User: Which surface of the target does the binder cover?

Model: The target is the sulfurtransferase TusA from Alphaproteobacteria, and the binder, a nanobody, covers one helix and the strands beside it. Every structure and outcome here is computed, with no measured affinity behind it.

User: These are the starting sequences, numbered sequentially rather than by an antibody scheme.

Target: MKADLEIDAIGLLCPLPVLRLRKRIQALEPGQVACLRADDPAAVVDVPHYCNESGNGFIEMQEADGHMAFYVRKA

Binder: EVQLVESGGGLVQPGGSLRLSCTASGMISNIFAMGWYRQAPGNQRELAATIISSGGKIYADSVKGRFTISRDKNTVYLQMNSLKPEDTAVYYCHLILRPGEYKVNLYWGQGTQVTVSS

Predicted complex (target, then binder):
Amino acid sequence: MKADLEIDAIGLLCPLPVLRLRKRIQALEPGQVACLRADDPAAVVDVPHYCNESGNGFIEMQEADGHMAFYVRKA
Amino acid sequence: EVQLVESGGGLVQPGGSLRLSCTASGMISNIFAMGWYRQAPGNQRELAATIISSGGKIYADSVKGRFTISRDKNTVYLQMNSLKPEDTAVYYCHLILRPGEYKVNLYWGQGTQVTVSS
């Protein structure tokens, strides 16, 4: 999956990965894709929750080496 | 409507074991994740364990090696071994569904109390 914006949140704990996503995704145009990389287990629930609250689209989560990659589409 | 029914909580001595279960009922399709959060009095809710659609299992560091999550269709189980007083909490089942492209629905159970005390 290609992303227009890569966001490094590895090593950050709740609520920081989603806060970083919220801030950084504002720079995207509607339809563009952000990839949030996080290793906090809470992100599995926090990122889908953020997508519901914000109206941004939850595309997928990919398991990566030592972390998770969340792909989110800017609304 | 989607409902989550938890069971298996209770009182146990340190070193003991409990097995939690949670069954999702209603229109259940396209499960992204199912698992357990916990909340002790005065604390924020934290993830304990979750199993994702790929079969991947994700655990909080505090429970690794002691807790085992598994899923059979619409039921998730949490086997909790070597329980410690710090595991005392209300355990909430969570379910994340993918109803469509770009969309997710999140559901929570009512909670089941686990108490680890001498």

Does Ile52Leu, in the binder's CDR2, weaken the interaction?

Model: No, the predicted interaction is essentially unaffected. Either isomer rests against the target's Met61 and Glu63, so the starting design remains the running best.

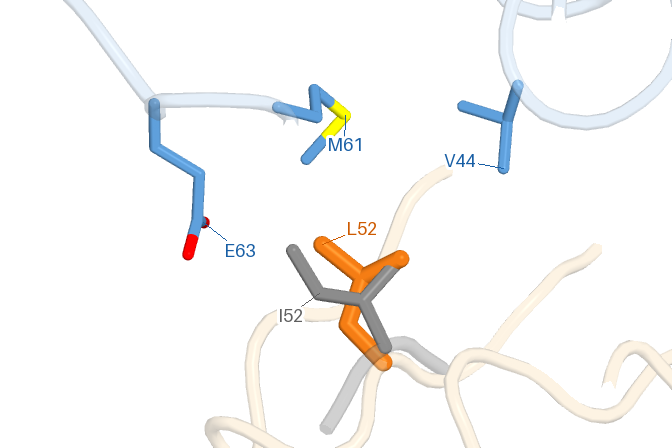
Ile52Leu beside target Val44, Met61 and Glu63, with the old side chain gray, the new one orange and target residues blue. Here and below, any dashes link polar atoms that lie close in one sampled model; the text goes by what most predictions agree on, which may be fewer bonds.

User: Is Val104Phe, in CDR3, expected to keep, gain or lose binding?

Model: It is likely to lose a great deal. Valine sits against the target's Pro48 and Phe58 while its backbone hydrogen-bonds to target Asn52. With phenylalanine, no reliable binding position emerges, perhaps because the ring is too bulky.

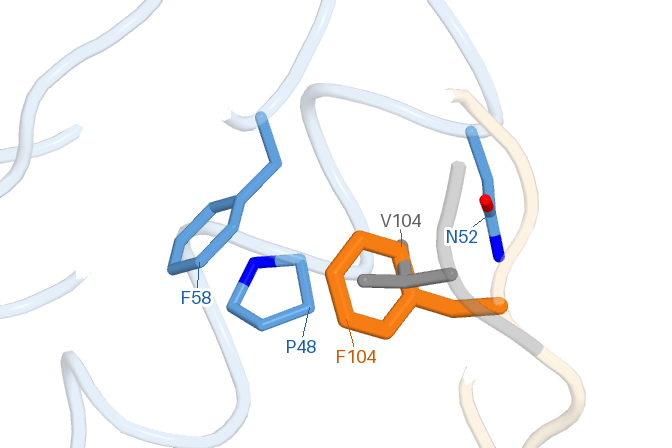
Val104Phe with target Pro48, Asn52 and Phe58.

User: Is Tyr102His, also in CDR3, likely to hurt?

Model: Yes, predicted binding suffers badly. Tyrosine lies across the target's Gly57, Ile59 and Arg73 and pairs backbone to backbone with Phe58. The histidine variant cannot be placed confidently; its smaller, more polar ring may cover this strand poorly.

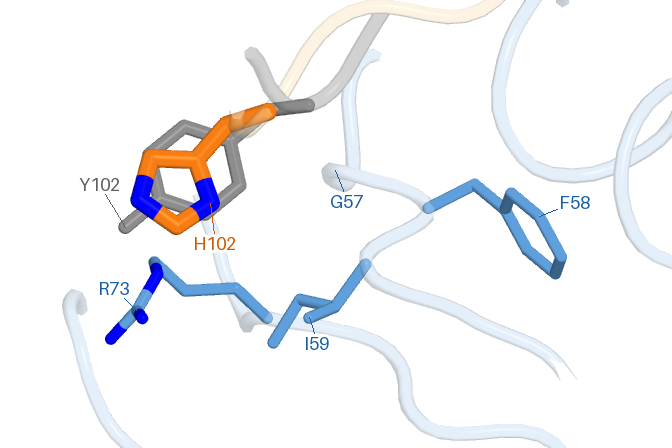
Tyr102His with target Gly57, Phe58, Ile59 and Arg73.

User: Does Val104Tyr weaken the interaction?

Model: Yes, sharply in the prediction, and again the complex is uncertain. Both aromatic replacements suggest limited room beside the target's Pro48 and Phe58.

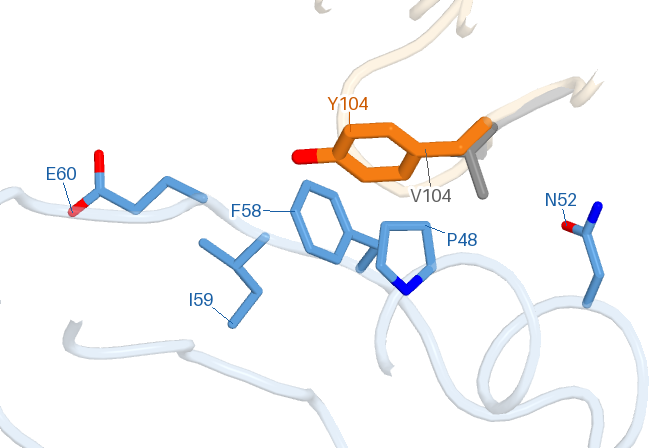
Val104Tyr laid onto the earlier design's pose, with target Pro48, Asn52, Phe58, Ile59 and Glu60.

User: What is expected of Arg98His, in CDR3?

Model: It is likely to gain binding, and becomes the running best. Arginine leans on the target's Phe58 and hydrogen-bonds to the backbone of Phe58 and Ile59. In this model, histidine keeps only the packing on Phe58. A compact ring may be easier to hold in place than a flexible chain, but the contacts don't explain the gain.

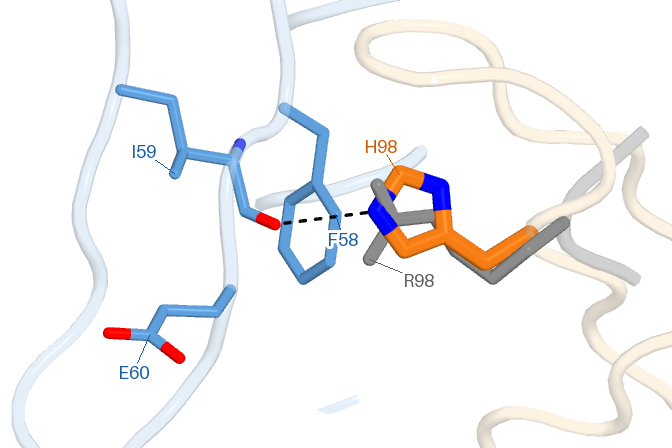
Arg98His with target Phe58, Ile59 and Glu60.

User: With His98 in place, is Ile52Leu likely to hurt?

Model: No, predicted binding stays about the same. Isoleucine here touches the target's Glu63, and leucine also reaches Met61, without apparent benefit. Isoleucine stays.

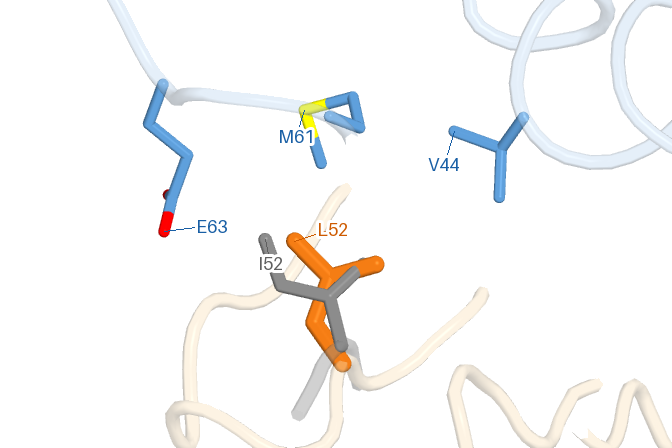
Ile52Leu with target Val44, Met61 and Glu63.

User: Does Phe32Leu, in CDR1, weaken the interaction?

Model: Yes, it is predicted to. Phenylalanine spans the target's Pro48, Phe58 and Met61, whereas leucine misses Pro48. Binder Ile58 picks up target Met68, but the broad ring seems better suited to bridging helix and strand.

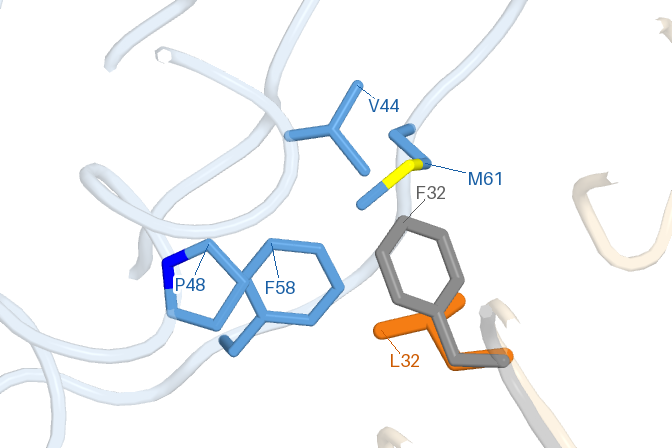
Phe32Leu with target Val44, Pro48, Phe58 and Met61.

User: Should Leu106Arg, in CDR3, keep, gain or lose binding?

Model: A heavy loss is expected. Leucine nestles against Pro48, His49 and Asn52 on the target's helix. Arginine leaves no dependable model of the complex, plausibly because a long, charged side chain fits poorly where a nonpolar one was packed.

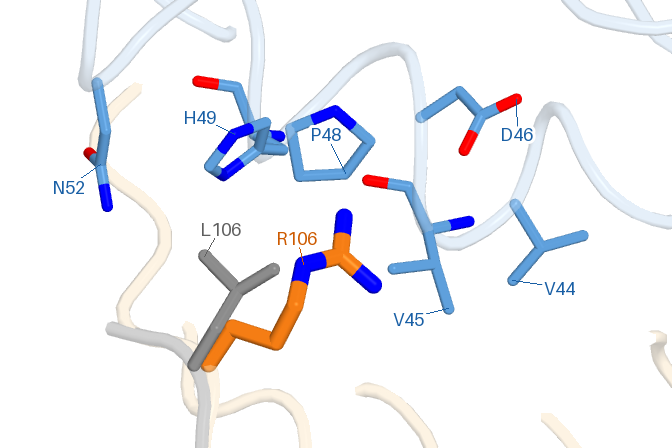
Leu106Arg laid onto the earlier design's pose, with target Val44, Val45, Asp46, Pro48, His49 and Asn52.

User: Is Phe32Gly likely to hurt?

Model: Yes, severely, according to the prediction. Glycine has no side chain to hold the target's Pro48, Phe58 and Met61. Binder Ser54 also loses its hydrogen bond to target Glu63, although binder Ile58 again meets Met68. The decline from phenylalanine through leucine to glycine suggests that this patch rewards nonpolar bulk.

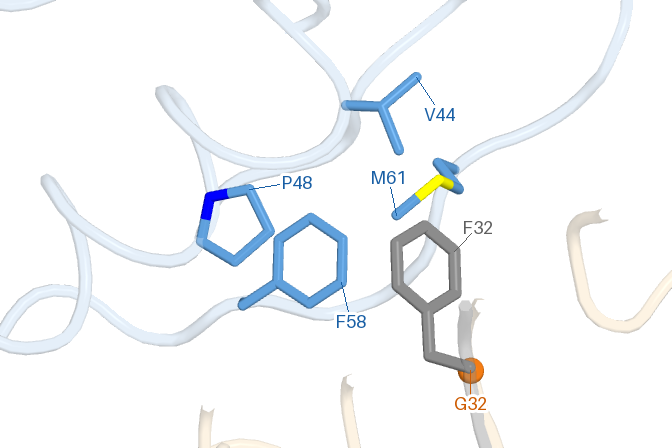
Phe32Gly with target Val44, Pro48, Phe58 and Met61.

User: Does Lys103Tyr, in CDR3, weaken the interaction?

Model: No, the computed interaction hardly changes. Both residues only graze the target's Phe58, which may be why charge and shape matter little here. Binder Ile58 gains a contact with target Val44, but the edit is not carried forward.

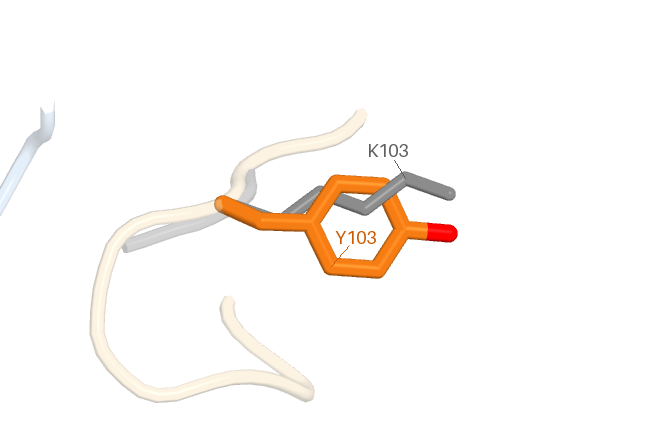
Close-up of Lys103Tyr, with no target residue near enough to draw.

User: What is the expectation for Tyr102Ser?

Model: It is likely to lose binding. Serine retains the contact with target Gly57 and the backbone bond to Phe58, but gives up Ile59 and Arg73, so tyrosine's large ring appears to contribute. The contacts leave open why histidine fares worse than serine, and the two are tested in different backgrounds.

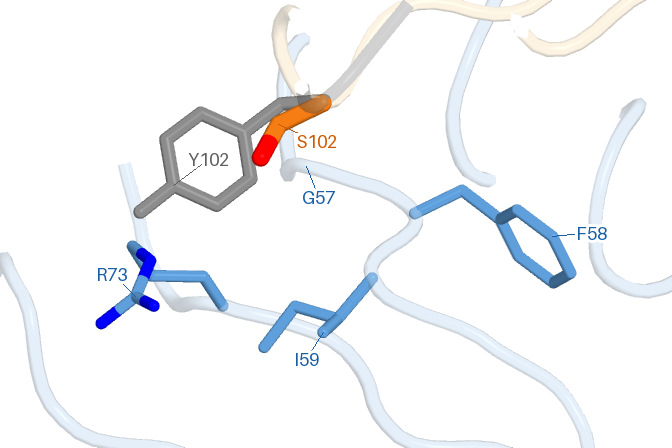
Tyr102Ser with target Gly57, Phe58, Ile59 and Arg73.

User: Is Gly56Ser, in CDR2, likely to hurt?

Model: No, it should actually help, in the prediction, and it joins His98 in the running best. Glycine scarcely reaches the target's Glu63, while serine hydrogen-bonds to it. A hydroxyl is a natural donor to a carboxylate, and this second bond, alongside that of binder Ser54, probably accounts for the gain.

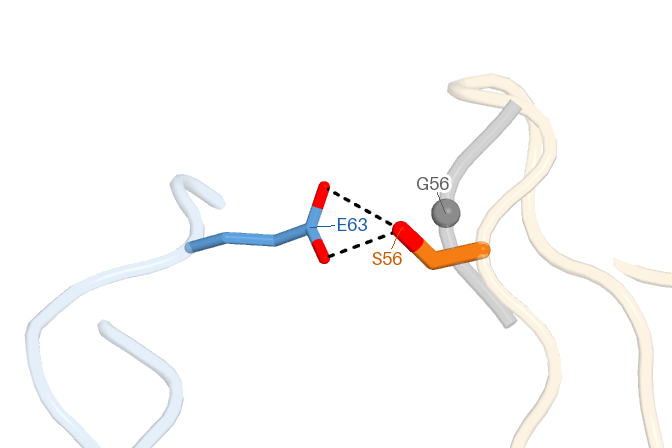
Gly56Ser with target Glu63.

User: With Ser56 present, does Ile52Leu weaken the interaction?

Model: No, it is again predicted to make little difference. Both side chains touch the target's Val44, Met61 and Glu63. Elsewhere, binder Val104 regains its backbone bond to target Asn52, while Phe32 loses target Pro48 and His98 loses a bond to the Phe58 backbone that it makes in the running best. Leucine is not adopted.

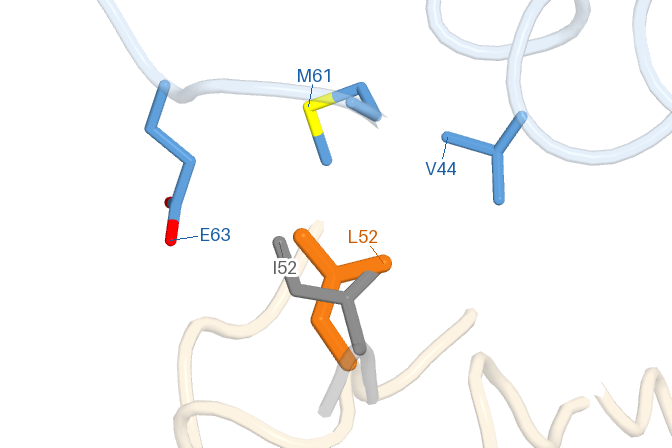
Ile52Leu with target Val44, Met61 and Glu63.

User: Is Ile28Val, in CDR1, expected to keep, gain or lose binding?

Model: It is likely to keep it. Neither residue makes lasting contact with the target. Binder Ile52 slips off target Met61 at no evident cost, and the running best is unchanged.

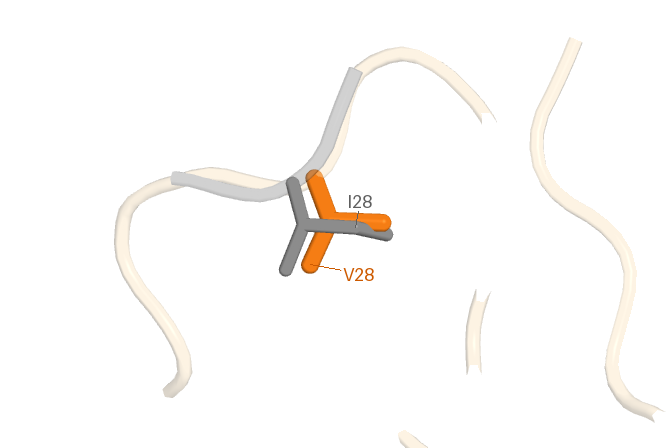
Close-up of Ile28Val, with no target residue near enough to draw.

User: Is Lys57Arg, in the binder's CDR2, likely to hurt?

Model: No, the modelled interaction stays about the same. The edit preserves the positive charge, and neither side chain engages the target consistently. Lysine stays.

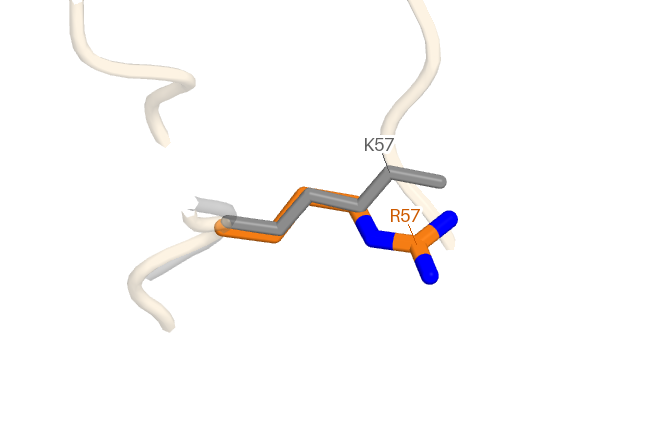
Close-up of Lys57Arg, with no target residue near enough to draw.

User: Does Ile96Tyr, in CDR3, weaken the interaction?

Model: Yes, a large loss is predicted. Isoleucine fits against Val45 and Pro48 on the target's helix, and with tyrosine no convincing arrangement is found. As at binder position 104, an aromatic ring may simply be too large.

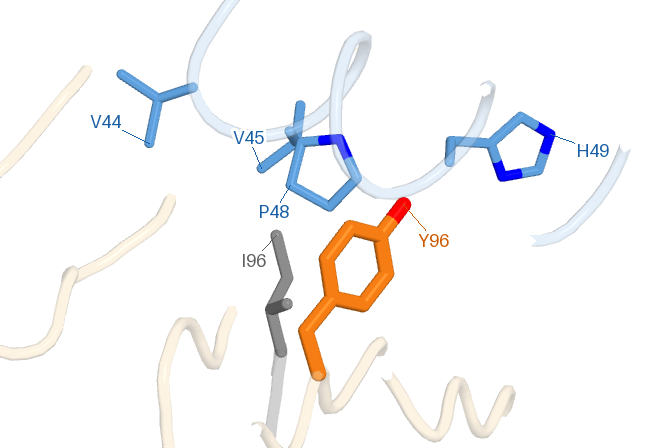
Ile96Tyr with target Val44, Val45, Pro48 and His49.

User: Which design is best overall?

Model: The one carrying Gly56Ser + Arg98His. It is predicted to bind better than the start, with a confidently modelled interface in which His98 hydrogen-bonds to the backbone of both target Phe58 and Ile59.

Its sequence is: EVQLVESGGGLVQPGGSLRLSCTASGMISNIFAMGWYRQAPGNQRELAATIISSGSKIYADSVKGRFTISRDKNTVYLQMNSLKPEDTAVYYCHLILHPGEYKVNLYWGQGTQVTVSS

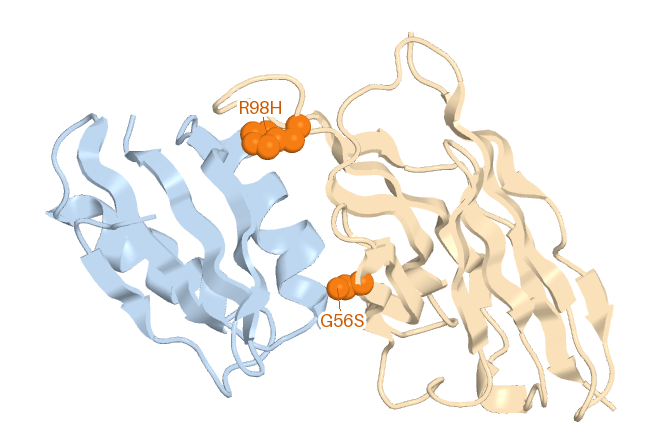
The whole final complex, with the target pale blue, the binder pale orange and the side chains that differ from the start as orange spheres.

User: What does this target want from a binder?

Model: Along the target's helix, around Val45, Pro48 and His49, the predictions favor moderate-sized aliphatic side chains: binder Ile96, Val104 and Leu106. Framework residues Tyr37, Leu47 and Trp108, with the binder's Ile58 and His94, also cover Pro41 and Val45, though no round tests them.

On the strands, the predictions favor large rings, with binder Phe32 over target Phe58 and Met61, and Tyr102 over Ile59 and Arg73. Histidine is preferred to arginine at binder position 98, and small hydrogen-bond donors, Ser54 and Ser56, suit target Glu63. Binder position 52 accepts isoleucine or leucine, and the edits at 28, 57 and 103 matter little.

The predictions argue against aromatic rings at binder positions 96 and 104, arginine at 106, and smaller side chains at 32 and 102.